Engineer: The target is an IrrE N-terminal-like domain-containing protein from Pseudomonadota, possibly a single domain of it, and the binder is a nanobody.

Target sequence: MSQAKQLLERHWNGRLPVDPKAIAEKAGVRVIADGSLAVQGLSGMFDIEDGTPTIRYNPNEPRARQRFTIGHEIGHFVLDHGRAYRDPVANFSARSFNPVEAAANRFAACLLMPADAIEDAIKESSNPTVSGLAEAFGVSELAMKYRLINLGWLRG

Starting nanobody: QVQLQESGGGLVQPGGSLRLSCAASGRTSSKYDMGWFRQAPGKGREFVASIGLRIVYTDYTDSVKGRFTISRDNAKNTMYLQMNNLKPEDTATYYCARFRPDPGRPGGIIDSHWGQGTQVTVSS

This is the structural model for those sequences.
């Protein structure tokens, strides 16, 4: 159903935390650490560079943030958010709500925190906590909390 | 099927304490969360506190944080609400509930089962 689930079925090795860089590379997407993004105030970007789909991310950000950024940019690749349909000015105004960015965020959440993997992790733990799940999945506690609420594990 | 029986309500002076109990009988608490809701006369039922049975997690409405503590005794299949520093605005019928969170609706619940309620009256 979801494009995140399809990508996981094809390319994920089944181990936690999900490695979004490895998945992107198996899908034919280059993933490059680019420190110049920090100067531009950007966490990441996706573009077709010399015919090759390419994700760039800011390596100076925390590891969980880098992982989410890569998942977000895979979302742009998979959801066909290429530059033909995106306004570059709208990307620079990331402070405002943008349905394209929201879809990429939802994609990243699904990719990094697969519903079945969460269910398995909860069932296998004698004492599951939000912080323990966040650590196991390599995401922030806030991201894990929202994911658990959206999946119906927490009331919110 | 589950049946929920509240106890421990009563009349108390402001600043006093009460401990509510909710005894659950019947099948399976592992798929559901449990919690307390309250309803003052003429008002809707409002969330008070919840305790997760699948994920270790407690939650409270803002007006009771620091004063109320939810807990569970798995051996007795009983949930408790320790209510300290009670105020007249805490006067309500308190309901024990078993429920599942409603996916996609933060704060929402589904498949709820309710006890009969126990009255808490804080005299002013």
């Amino acid at each position: 159903m979801s494009q995140a689930k399809q990508l996981l079925e094809r390319h994920w090795n089944g181990r936690l935390p999900v490695d979004p860089k490895a998945i992107a590379e198996k899908a034919g997407v280059r993933v490059i650490a680019d420190g110049s993004l920090a100067v531009q105030g950007l966490s990441g970007m996706f573009d077709i560079e010399d015919g090759t789909p390419t994700i760039r991310y800011n390596p100076n950000e925390p590891r969980a943030r880098q992982r989410f950024t890569i998942g977000h940019e895979i979302g742009h690749f998979v959801l066909d958010h290429g530059r033909a349909y995106r306004d570059p000015v709208a990307n620079f105004s990331a402070r405002s709500f943008n349905p394209v960015e929201a879809a990429a965020n939802r994609f990243a959440a699904c990719l990094l925190m697969p519903a079945d993997a969460i269910e398995d992790a909860i069932k296998e733990s004698s004492n599951p906590t939000v912080s323990g799940l966040a650590e196991a999945f390599g995401v922030s506690e806030l991201a894990m909390k929202y994911r658990l609420i959206n999946l119906g594990w927490l009331r919110g | 099927q589950v049946q929920l029986q509240e106890s421990g309500g009563g009349l108390v002076q402001p600043g006093g304490s009460l401990r509510l109990s909710c005894a659950a009988s019947g099948r399976t608490s592992s798929k559901y969360d449990m919690g307390w809701f309250r309803q003052a006369p003429g008002k809707g039922r409002e969330f008070v506190a919840s305790i997760g049975l699948r994920i270790v997690y407690t939650d409270y409405t803002d007006s009771v944080k620091g004063r109320f503590t939810i807990s569970r005794d798995n051996a007795k299949n009983t949930m408790y609400l320790q209510m300290n520093n009670l105020k007249p605005e805490d006067t309500a019928t308190y309901y024990c509930a078993r429920f599942r969170p409603d996916p996609g609706r933060p704060g929402g619940i589904i498949d709820s089962h309710w006890g009969q309620g126990t009255q808490v009256t804080v005299s002013s």

Where is the site?

Analyst: It covers helices and loops near the target's C terminus. Every structure and outcome here reflects a prediction model's view of the interface rather than a laboratory measurement. The nanobody's CDR2 lies against a largely hydrophobic patch that includes target I122, P128, L148, W153 and L154, while CDR3 and framework F47 gather around target R155.

Engineer: Call the best design so far the reference. How does the mutation G107F in CDR3 fare?

Analyst: It scores far below the reference. G107 makes backbone hydrogen bonds to target R155, and with phenylalanine there is no reliable pose. Such a close approach probably leaves little room for a ring.

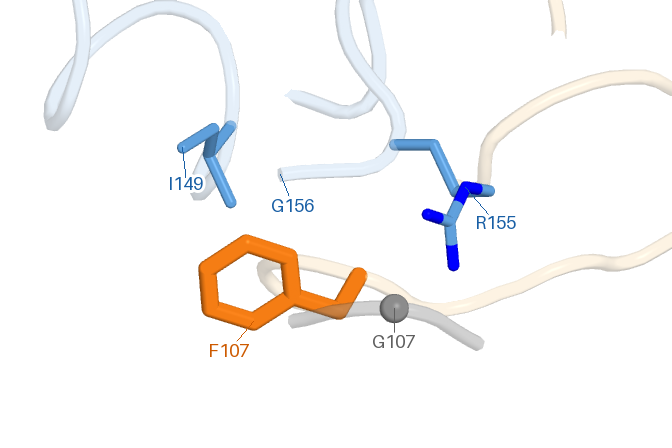
G107F overlaid on the reference pose near target I149, R155 and G156, with the old side chain gray, the new one orange and target residues blue. In every panel, a dashed line is a polar contact in that particular model; the discussion ignores those that don't recur across predictions.

Engineer: What about R54Y in CDR2?

Analyst: Predicted affinity is much lower. R54 hydrogen-bonds to the backbone of target G152 and rests against W153, whereas the variant cannot be placed with confidence. This design may depend on that hydrogen bond.

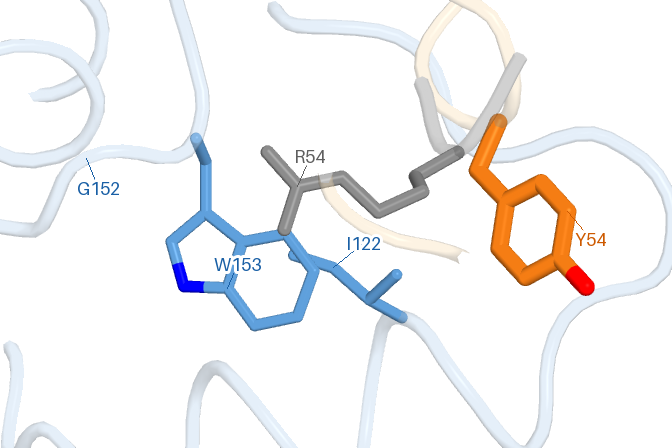
R54Y beside target I122, G152 and W153.

Engineer: And Y57F, in the same loop?

Analyst: It is predicted to be very damaging. Y57 contacts target L154, and removing just its hydroxyl leaves the binding mode uncertain. That packing contact does not explain why the hydroxyl matters.

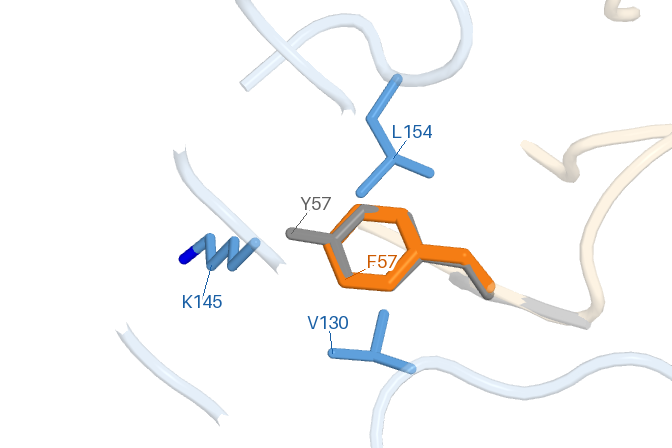
Y57F with target V130, K145 and L154.

Engineer: What does I109W do in CDR3?

Analyst: It is expected to reduce affinity sharply. I109 lies against target R155, and the tryptophan variant finds no convincing placement, perhaps because the indole crowds the residues around that arginine.

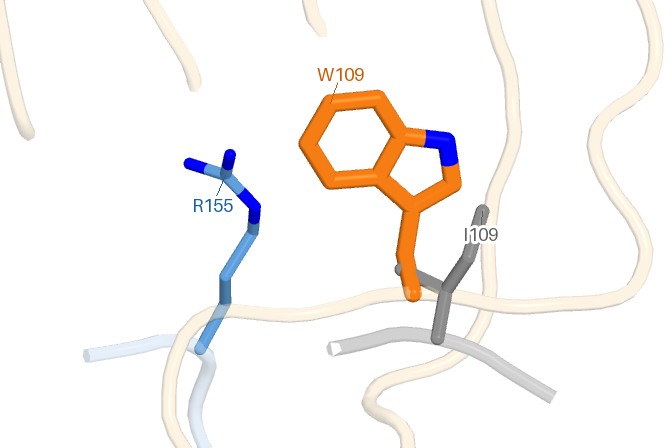
I109W next to target R155.

Engineer: How about I55P in CDR2?

Analyst: This is predicted to destabilize the complex severely. I55 nestles among target I122, T129, L148, W153 and L154, while proline yields no dependable pose. It likely fills the patch less well and may distort the loop.

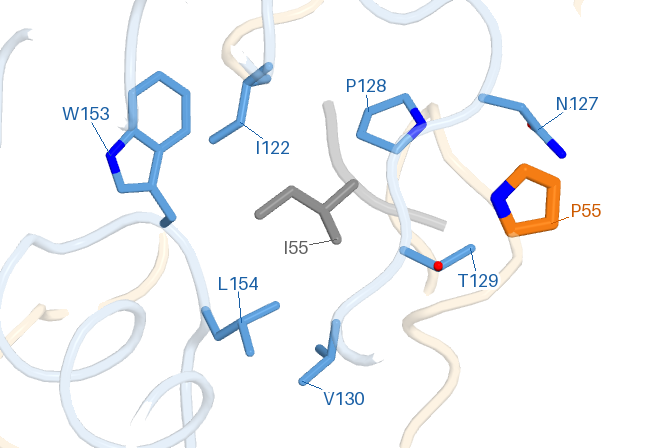
P55 of I55P overlaid on the reference pose among target I122, T129, W153 and L154.

Engineer: And P101Y in CDR3?

Analyst: The variant scores far below the reference. P101 touches target G152, L154 and R155, and with tyrosine the docking is uncertain. Proline's compact, rigid ring may suit this stretch.

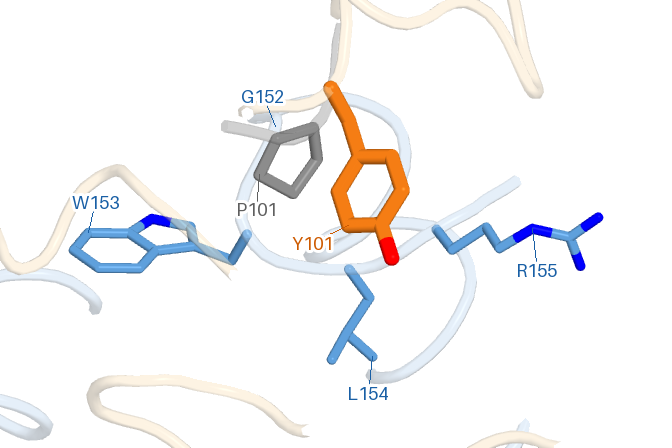
P101Y facing target G152, W153, L154 and R155.

Engineer: What happens with P103Y, two residues along?

Analyst: Predicted affinity falls steeply. P103 sits against target G152, and the variant has no trustworthy pose. Either added bulk or a changed loop shape could be responsible.

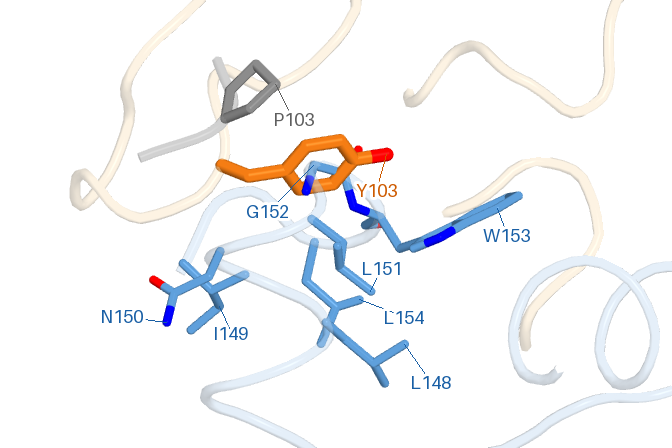
P103Y overlaid on the reference pose near target N150, L151 and G152.

Engineer: What about Y32R in CDR1?

Analyst: It scores above the reference and is carried forward. Neither tyrosine nor arginine holds a steady contact with the target at this stage, so the contacts leave the gain unexplained.

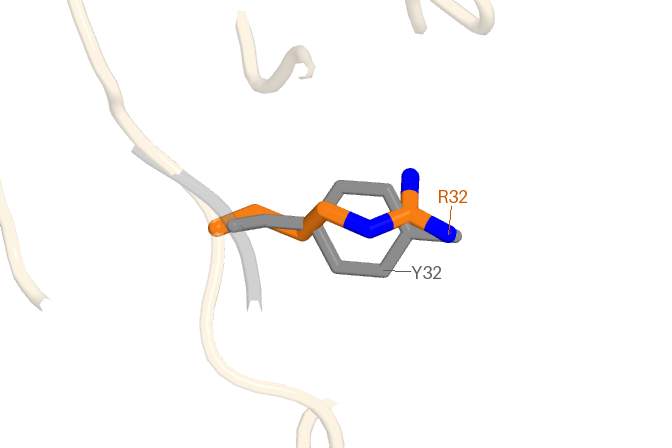
Y32R, with no target residue close enough to be drawn.

Engineer: With R32 in the binder, how does R54Y fare?

Analyst: It is predicted to be very damaging. R54 still bonds to the backbone of target G152 and touches W153, and tyrosine again gives no reliable pose, presumably because it cannot replace that bond.

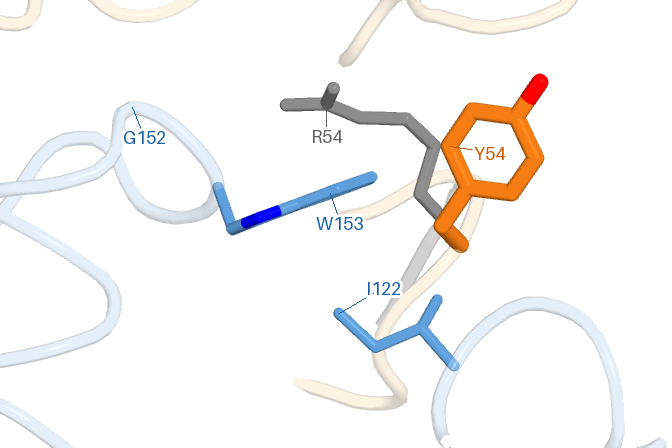
R54Y near target I122, G152 and W153.

Engineer: And D33M in CDR1?

Analyst: It is expected to enhance affinity, and the reference now carries Y32R and D33M. Aspartate only grazes target W153 and R155, whereas methionine lies against L154 and R155. A flexible, nonpolar side chain plausibly suits the leucine and the arginine's hydrocarbon stem.

Other contacts shift too. Target T129 passes from binder I55 to V56, binder P103 gains target N150, and binder P106 leaves target I149. Binder R54 also loses its hydrogen bond to target G152.

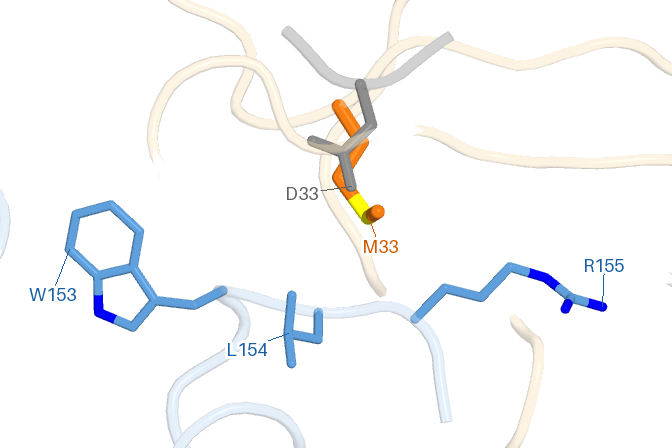
D33M alongside target W153, L154 and R155.

Engineer: What does D59R do in CDR2?

Analyst: It is predicted to destabilize the complex greatly. D59 forms a salt bridge with target R155 in the starting design, though by now it only brushes it. The variant cannot be docked confidently, possibly because two positive charges repel.

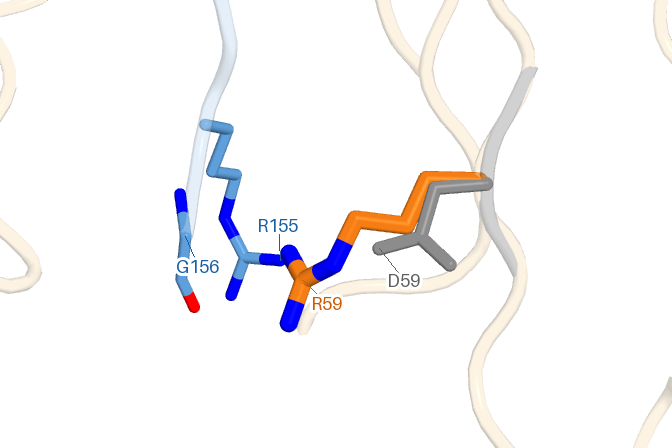
D59R overlaid on the reference pose by target R155 and G156.

Engineer: With both R32 and M33 in the binder, how does R54Y fare?

Analyst: It is predicted to be advantageous and joins the reference. Just before this mutation, R54 bonds to the backbone of target I122, K123 and S125, and Y54 instead lies against I122 and W153. A likely reading is that after D33M the interface no longer relies on the bond from R54 to target G152, freeing the position for aromatic packing.

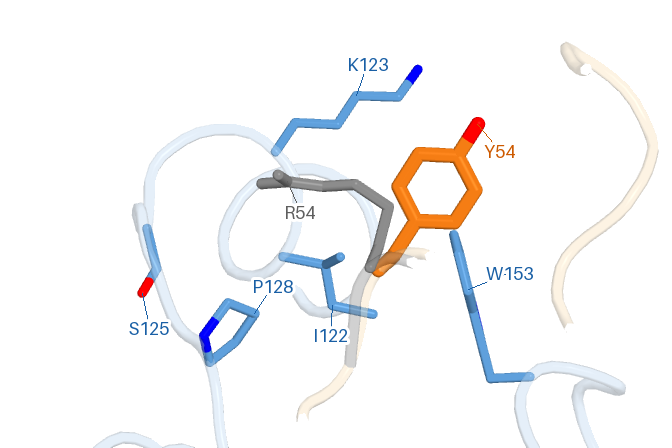
R54Y among target I122, K123, S125, P128 and W153.

Engineer: What about P101A in CDR3?

Analyst: Predicted affinity is much lower. Alanine keeps proline's contacts with target G152 and R155 but loses L154. Binder R32, which by now reaches the target, also loses its hydrogen bonds to the L151 and G152 backbone and its packing against G152. Proline may therefore support CDR1 as well as making its own contacts.

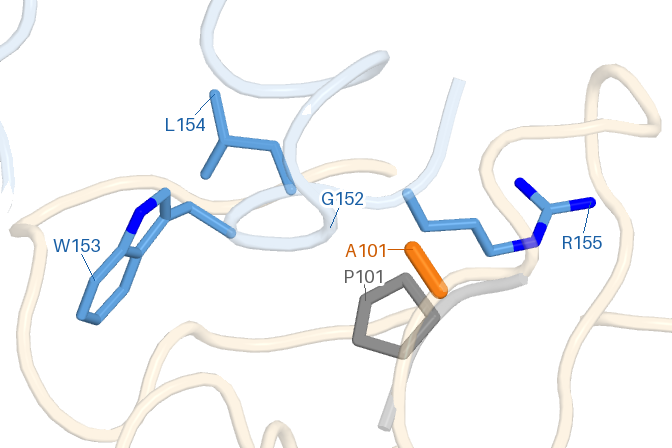
P101A beside target G152, W153, L154 and R155.

Engineer: And R32Y, restoring the original CDR1 residue?

Analyst: It scores below the reference, so arginine stays. R32 bonds to the backbone of target L151 and G152 and rests on G152 and W153, while tyrosine makes no lasting contact. Binder S30 and K31 pick up target W153 as Y54 loses it, and K31 bonds to the backbone of target L151, but this apparently falls short. Arginine probably suits the exposed carbonyls where the target's helix ends.

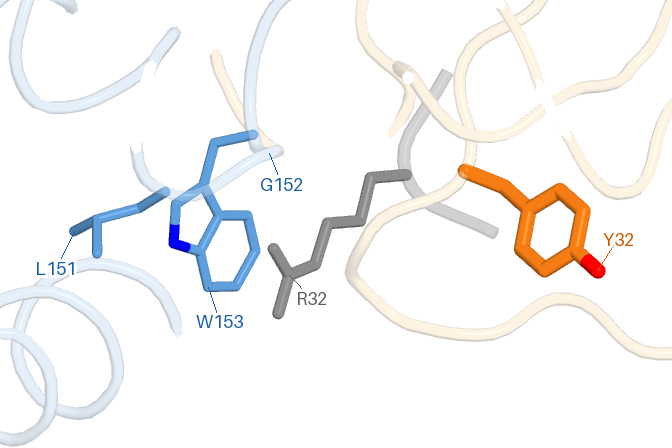
R32Y with target L151, G152 and W153.

Engineer: How does P101Y do on the current reference?

Analyst: It is expected to reduce affinity greatly. Tyrosine keeps target L154 and R155 but trades G152 for I149. Binder R32 loses its bond to target G152, and binder M33 and F99 come away from target R155, although D59 regains its salt bridge there. With both smaller and larger replacements scoring poorly, proline's particular shape seems to matter.

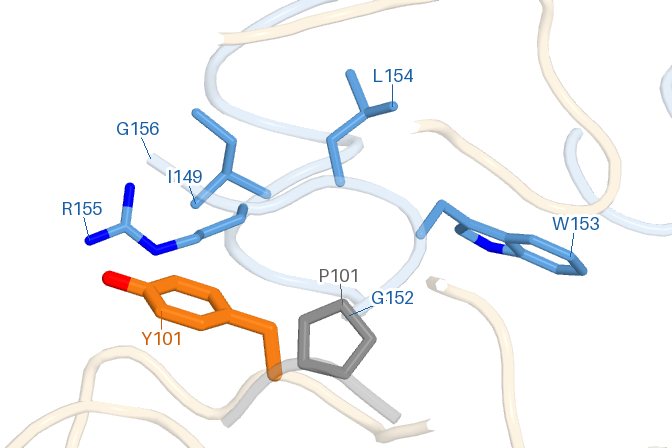
P101Y near target I149, G152, L154 and R155.

Engineer: What about I109F in CDR3?

Analyst: It is predicted to be tolerated, scoring about level, and the reference keeps isoleucine. Neither residue steadily touches the target here. Binder G107 loses its hydrogen bonds to target R155 and G156, and binder R32 its packing against target G152, at no evident cost. The contrast with I109W could reflect either the smaller ring or the changed interface.

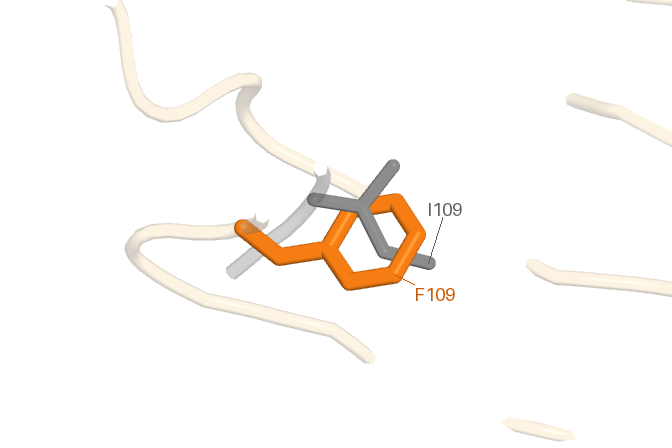
I109F, with no target residue near enough to be shown.

Engineer: And I55K in CDR2?

Analyst: It scores far below the reference. I55 sits among target I122, L148, W153 and L154, and lysine leaves no credible pose. Burying a charge there is probably costly, and together with I55P this suggests a need for a well-fitting hydrophobic side chain.

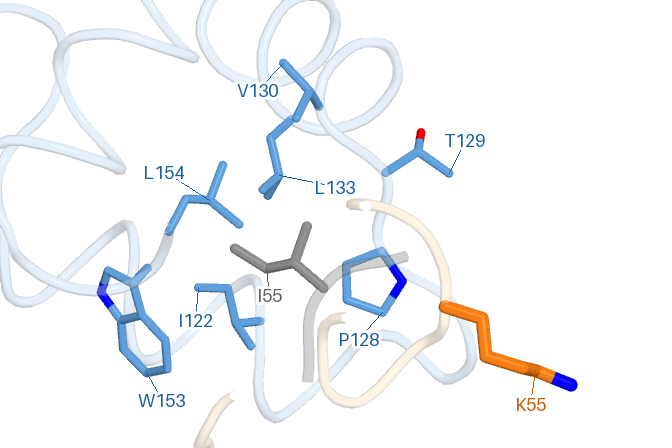
I55K overlaid on the reference pose among target I122, L133, W153 and L154.

Engineer: Which design is best overall?

Analyst: The one carrying Y32R, D33M and R54Y, which scores far above the start and has a confidently predicted interface.

Final nanobody: QVQLQESGGGLVQPGGSLRLSCAASGRTSSKRMMGWFRQAPGKGREFVASIGLYIVYTDYTDSVKGRFTISRDNAKNTMYLQMNNLKPEDTATYYCARFRPDPGRPGGIIDSHWGQGTQVTVSS

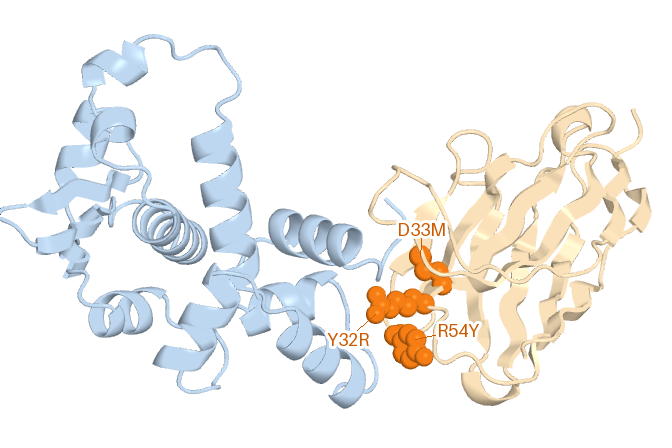
The whole final complex, with the target pale blue, the binder pale orange and the side chains that differ from the start as orange spheres.

Engineer: What does this target want from a binder?

Analyst: The predictions favor hydrophobic cover for target I122, L148, W153 and L154, with binder I55 at the center, Y54 and Y57 alongside, and V56 bonding backbone to backbone with target P128. They favor enclosing target R155 with binder M33, F47, F99 and P101, with a glycine close by at 107. At binder position 32, they prefer an arginine that can donate hydrogen bonds to the backbone of target L151 and G152.

In the binder, they disfavor proline or lysine at 55, arginine at 59, losing the Y57 hydroxyl and replacing P101. Aromatic rings at 103 and 107 and tryptophan at 109 also score poorly, at least in the starting design. Tyrosine at 54 is favored only once M33 is present, so a mutation that scores poorly can deserve another look after the contacts around it change.